Scientist: The target is a bacterial AMP-dependent synthetase/ligase domain-containing protein: MYPGEIAKSTPDKPAIIMSDTGESMSFLELHEYAERMANLFQAAGLKPGDHVALCLENRMEFLPICWGAHYAGLYYTAISSRLTAPEMAYIINDCGAGAFITSTYKAQEAIELEDDIPHVFAT

The starting nanobody, numbered sequentially rather than by an antibody scheme, is: EVQLVESGGGLVQPGGSLRLSCTASGMIYNIKFMGWYRQAPGNQRELAATILGNGDTVYADSVKGRFTISRDKNTVYLQMNSLKPEDTAVYYCHLFYEDRGGYYPDYWGQGTQVTVSS

Colleague: The structures, and whether each change strengthens, weakens or preserves binding, are computed rather than measured.

Scientist: If glycine 53 to isoleucine, in the binder's CDR2, is the only change, does binding stay the same?

Colleague: No, predicted binding falls sharply. Gly53 only grazes target Tyr90, and with isoleucine no reliable bound arrangement emerges. A branched side chain may fit poorly here. The starting design remains our baseline.

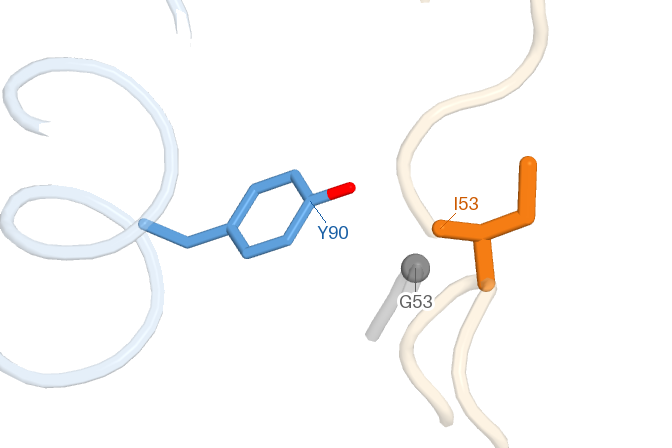
Glycine 53 to isoleucine, with the old residue gray, the new one orange and target Tyr90 blue. Here and below, any dashes link polar atoms that lie close in one sampled model; the text goes by what most predictions agree on, which may be fewer bonds.

Scientist: Does tyrosine 103 to valine, in CDR3, make binding tighter or looser?

Colleague: Neither; it is predicted to bind about as well, so the baseline stays. Tyr103 rests against target Tyr75 and Tyr76, while valine makes no lasting contact, suggesting that this packing contributes little.

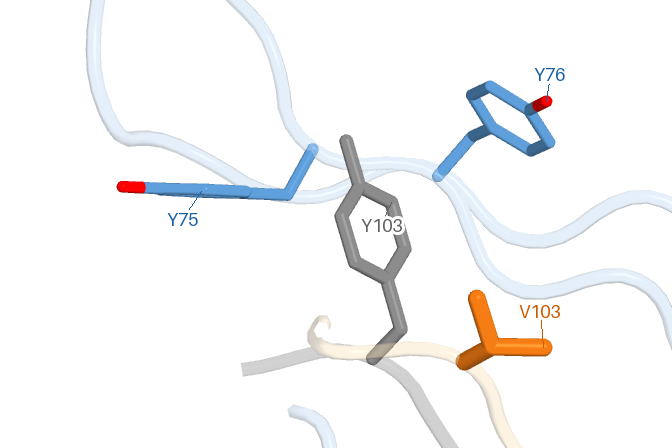
Tyrosine 103 to valine, with target Tyr75 and Tyr76.

Scientist: Would glycine 53 to leucine bind better or worse than the baseline?

Colleague: Far worse, by prediction. Glycine's light touch on target Tyr90 gives way to an uncertain complex, so moving the branch farther from the backbone offers no rescue.

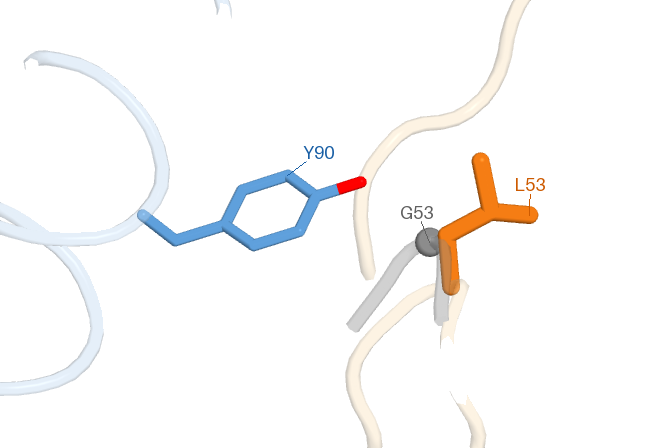
Glycine 53 to leucine, with target Tyr90.

Scientist: With just glycine 53 to serine, would binding be unchanged?

Colleague: No, it is expected to drop steeply. Even this small replacement beside target Tyr90 leaves no dependable binding geometry. In this sequence, the loop may rely on glycine's backbone freedom.

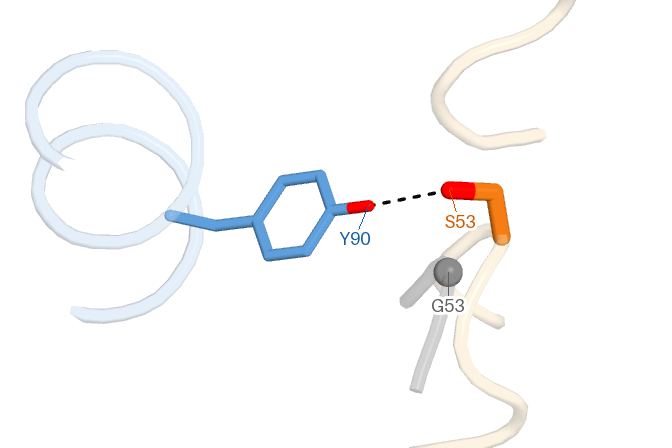
Glycine 53 to serine, with target Tyr90.

Scientist: Can you tell me whether lysine 32 to tyrosine, in CDR1, tightens or loosens binding?

Colleague: It greatly loosens predicted binding. Lys32 lies against target Asp94 and forms a salt bridge with it. The tyrosine candidate has no convincing placement, possibly because a neutral ring cannot supply that charge pairing.

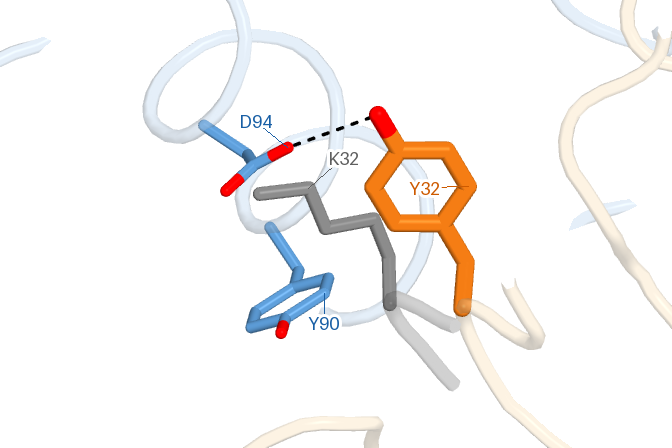
Lysine 32 to tyrosine, with target Tyr90 and Asp94.

Scientist: Is a candidate combining glycine 53 to valine with two CDR3 changes, glycine 101 to serine and tyrosine 104 to phenylalanine, better or worse?

Colleague: Much worse in the predictions. Originally Gly53 brushes target Tyr90, Gly101 brushes target Tyr75, and Tyr104 meets target Cys95; afterwards the complex is too uncertain to describe. Position 53 is a suspect, but no change is isolated.

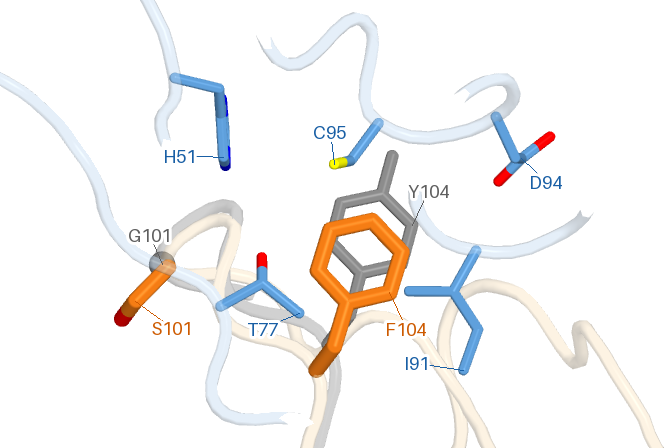
Tyrosine 104 to phenylalanine and glycine 101 to serine, overlaid on the baseline pose, with target His51, Thr77, Ile91, Asp94 and Cys95.

Scientist: Would binding hold steady with phenylalanine 33 to tyrosine in CDR1, glycine 53 to asparagine, and phenylalanine 96 to tyrosine in CDR3?

Colleague: No, computed binding decreases greatly. Phe33 covers target Glu87, Tyr90 and Ile91, and Phe96 also meets Ile91. No trustworthy arrangement replaces this. Burying new hydroxyls could be costly, though losing Gly53 might suffice.

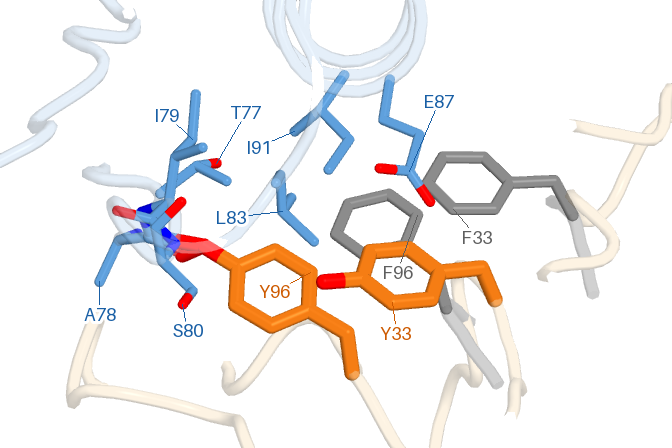
Phenylalanines 33 and 96 to tyrosine, with target residues including Leu83, Glu87 and Ile91.

Scientist: Do glycine 53 to leucine, phenylalanine 96 to arginine and tyrosine 103 to isoleucine give a tighter or looser binder?

Colleague: A far looser one is predicted, so the baseline is still the start. The old contacts with target Tyr90, Ile91, Tyr75 and Tyr76 give way to no credible complex. Leucine 53 is already damaging alone, which obscures the effect of putting a charge near hydrophobic Ile91.

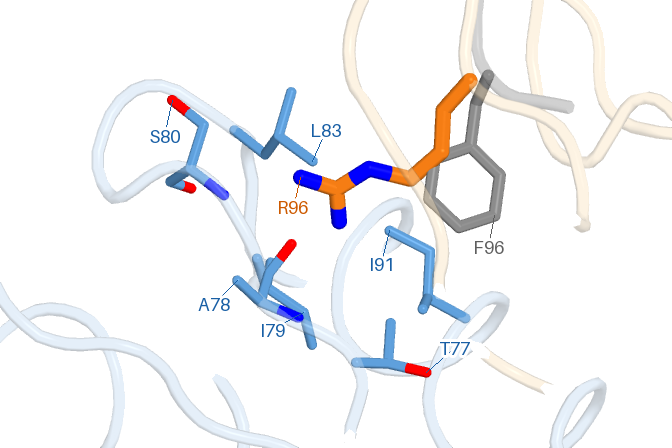
Phenylalanine 96 to arginine, overlaid on the baseline pose, with target residues including Thr77, Leu83 and Ile91.

Scientist: Would phenylalanine 96 to tryptophan bind better or worse?

Colleague: Better, according to the prediction, and it becomes the baseline. Tryptophan keeps phenylalanine's contact with target Ile91 and also reaches Asp94. Its larger ring probably covers more of that helix.

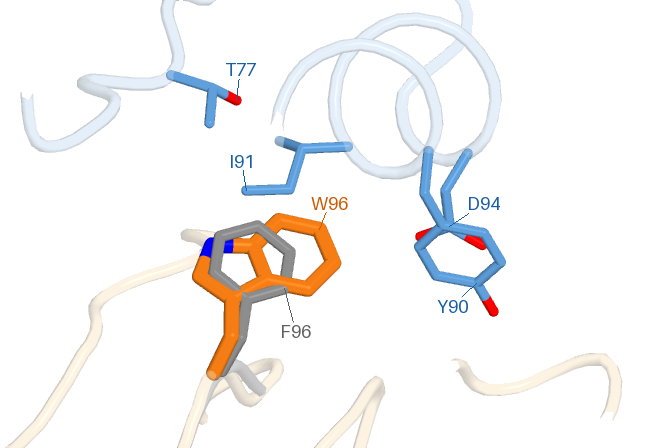
Phenylalanine 96 to tryptophan, with target Thr77, Tyr90, Ile91 and Asp94.

Scientist: If we change leucine 52 to phenylalanine in CDR2, glycine 53 to serine and tryptophan 96 to valine, does binding remain the same?

Colleague: No, predicted binding increases, and all three carry forward. Phe52 lies against target Glu87 and Tyr90, as leucine does, Ser53 still only skims Tyr90, and Val96 gives up most of tryptophan's contact.

Elsewhere, binder Lys32 gains packing against target Tyr90, and binder Tyr104 against target Thr77. Binder Tyr37 and Thr50 lose packing against target Leu83 and Glu87 respectively, and binder Glu98 approaches the target's similarly charged Asp94. The interface seems to resettle, which may explain why serine is now tolerated, but no single change earns the credit.

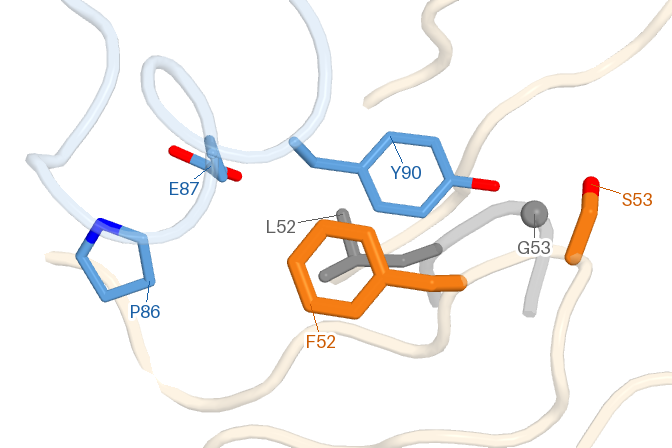
Leucine 52 to phenylalanine and glycine 53 to serine, with target Pro86, Glu87 and Tyr90.

Scientist: Does tyrosine 29 to aspartate, in CDR1, bind more tightly or more loosely?

Colleague: Neither; modelled binding is similar, and the baseline stays. Neither residue keeps contact with the target. A backbone hydrogen bond appears from binder Gly102 to target Thr77, without evident benefit.

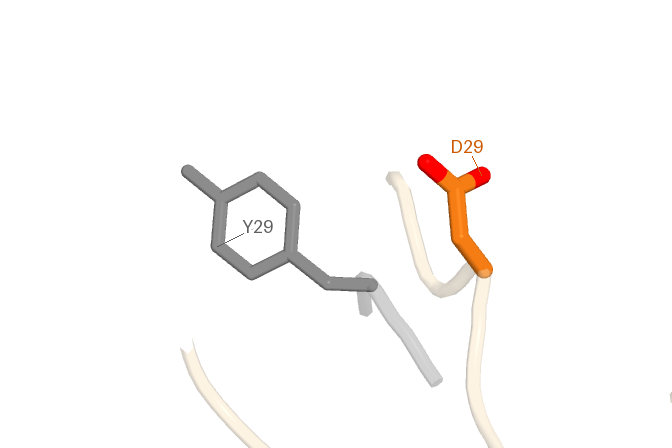
Tyrosine 29 to aspartate, with no target residue near enough to draw.

Scientist: Is tyrosine 29 to aspartate better or worse than the baseline when joined by serine 53 to glycine and valine 96 to phenylalanine?

Colleague: Far worse, as computed. Position 29 stays off the target, Gly53 grazes target Tyr90 as serine does, and Phe96 meets target Ile91 more fully than valine. However, binder Tyr104 loses its packing against target Asp94. Since Asp29 alone is neutral, one or both reversions probably suit the Phe52 design poorly.

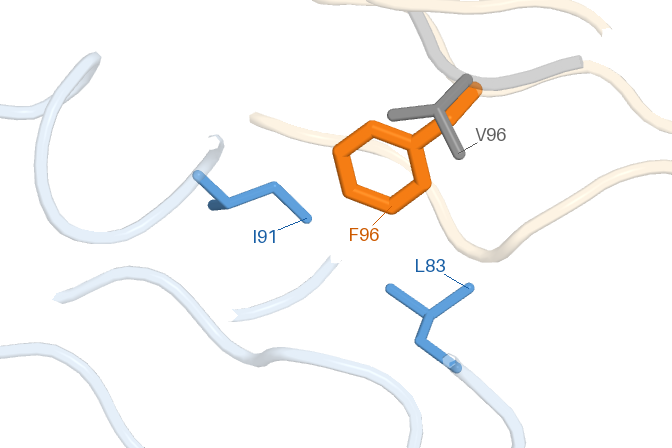
Valine 96 to phenylalanine, with target Leu83 and Ile91.

Scientist: Would lysine 32 to leucine, serine 53 to leucine and valine 58 to tryptophan, the last also in CDR2, leave binding unchanged?

Colleague: No, it is predicted to decrease. Leu32 preserves packing against target Tyr90 and Asp94 but loses the salt bridge. Position 53 still brushes target Tyr90, and 58 still meets target Pro86.

Binder Tyr37 gains contact with target Thr84, and binder Leu47 and His94 with target Glu87, while Phe52 loses packing against target Glu87 and Tyr104 against target Asp94. The losses around Asp94 may outweigh those gains.

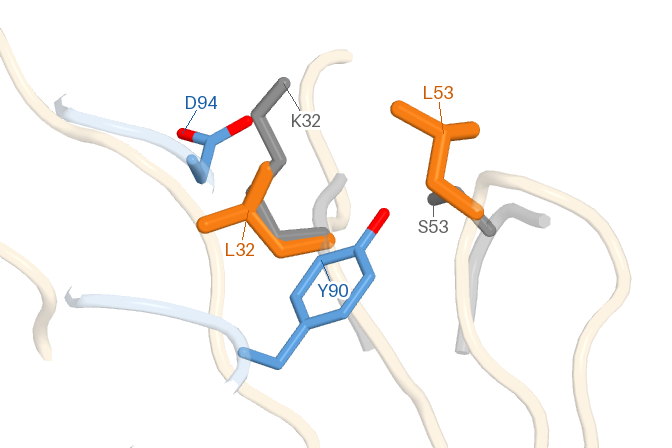
Lysine 32 and serine 53 to leucine, with target Tyr90 and Asp94.

Scientist: Is binding tighter or looser with phenylalanine 33 to lysine, asparagine 54 to phenylalanine in CDR2, and tyrosine 104 to leucine?

Colleague: Much looser in the prediction, with no reliable placement. Asn54 scarcely reaches target Tyr90, but Phe33 spans target Glu87, Tyr90 and Ile91. Tyr104 nestles against target Thr77, Ile91, Asp94 and Cys95, hydrogen bonding to Asp94 and the Cys95 backbone. Removing both rings plausibly strips away much of the interface.

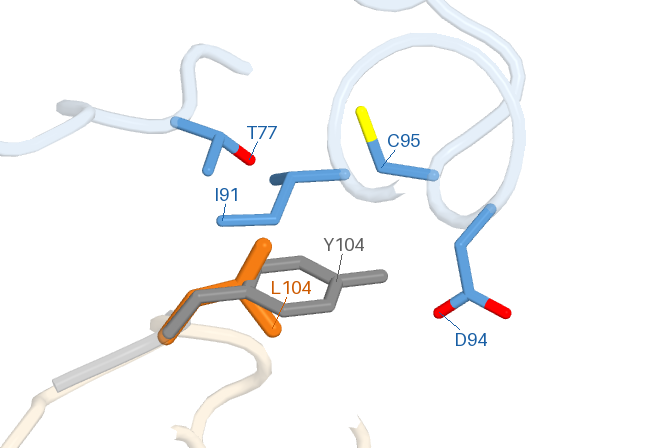
Tyrosine 104 to leucine, overlaid on the baseline pose, with target Thr77, Ile91, Asp94 and Cys95.

Scientist: Would phenylalanine 52 to tyrosine, glutamate 98 to lysine in CDR3, and tyrosine 104 to asparagine do better or worse?

Colleague: Far worse is the expectation, so the baseline holds. Tyr52 keeps its packing and adds a hydrogen bond to the target's Glu87 backbone. Lys98 removes a like-charge pairing but hardly reaches target Asp94. Asn104 loses all of tyrosine's steady contacts, which seems the likeliest cost, even though binder Tyr103 picks up target Thr77, Ile91 and Asp94.

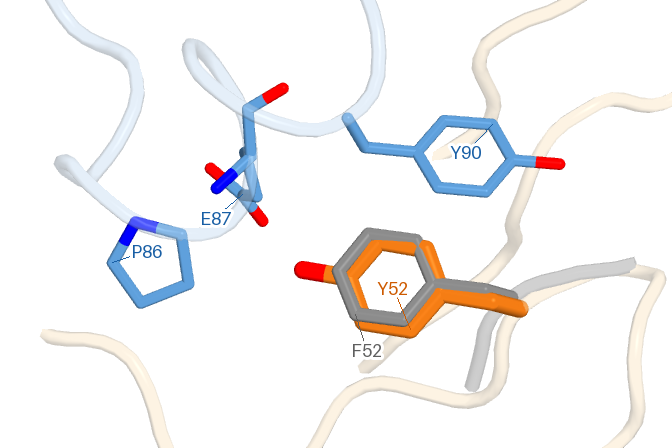
Phenylalanine 52 to tyrosine, with target Pro86, Glu87 and Tyr90.

Scientist: With histidine 94 to leucine, arginine 100 to serine and tyrosine 103 to methionine, all in the binder's CDR3, does binding stay the same?

Colleague: No, predicted binding rises, and this becomes the baseline. His94 only grazes target Leu83 and Glu87, whereas Leu94 settles against Leu83. Met103 meets target Tyr76 more fully than tyrosine, and position 100 makes no steady contact either way.

Binder Val96 also gains packing against target Leu83, binder Thr50 regains it against target Glu87, and binder Tyr37 hydrogen bonds to the target's Thr84 backbone. Better hydrophobic packing is a plausible cause, though the changes are not separated.

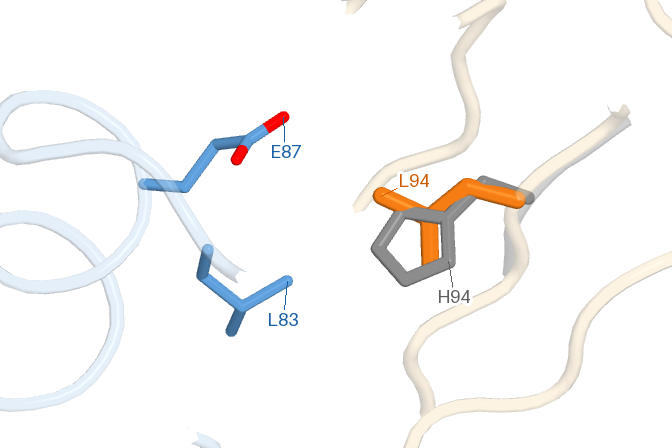
Binder histidine 94 to leucine, with target Leu83 and Glu87.

Scientist: Which design is best overall?

Colleague: That last candidate, which differs from the start by Phe52, Ser53, Leu94, Val96, Ser100 and Met103. It is predicted to bind far better than the start, with moderate confidence in its interface. Its sequence is: EVQLVESGGGLVQPGGSLRLSCTASGMIYNIKFMGWYRQAPGNQRELAATIFSNGDTVYADSVKGRFTISRDKNTVYLQMNSLKPEDTAVYYCLLVYEDSGGMYPDYWGQGTQVTVSS

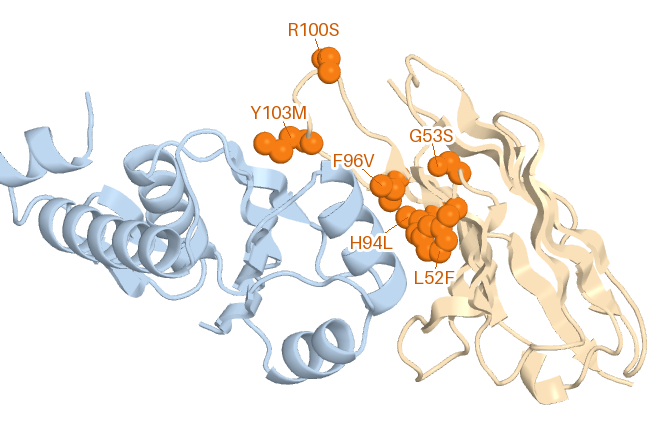
The final complex, with the target pale blue, the binder pale orange and side chains that differ from the start as orange spheres.

Scientist: What does this target want from a binder?

Colleague: The predictions favor aromatic rings along the target helix from Glu87 to Cys95, supplied by binder Phe33, Phe52 and Tyr104. Polar partners surround them: binder Lys32 and Tyr104 engage target Asp94, binder Tyr37 and Thr50 hydrogen bond to target Glu87, and binder Ser53 to target Tyr90. At the neighbouring target loop, aliphatic binder Leu94 and Val96 cover Leu83, while binder Asp106 and Trp108, neither of them varied, meet Arg82.

Binder positions 29 and 103 appear more forgiving. The predictions disfavor losing the positive charge at 32, adding bulk at 53, or replacing Phe33 or Tyr104, although the evidence for those two comes only from combined changes. Positions 52, 53 and 96 are best chosen together: serine 53 is unfavorable alone and tryptophan 96 favorable alone, yet the preferred combination is Phe52, Ser53 and Val96.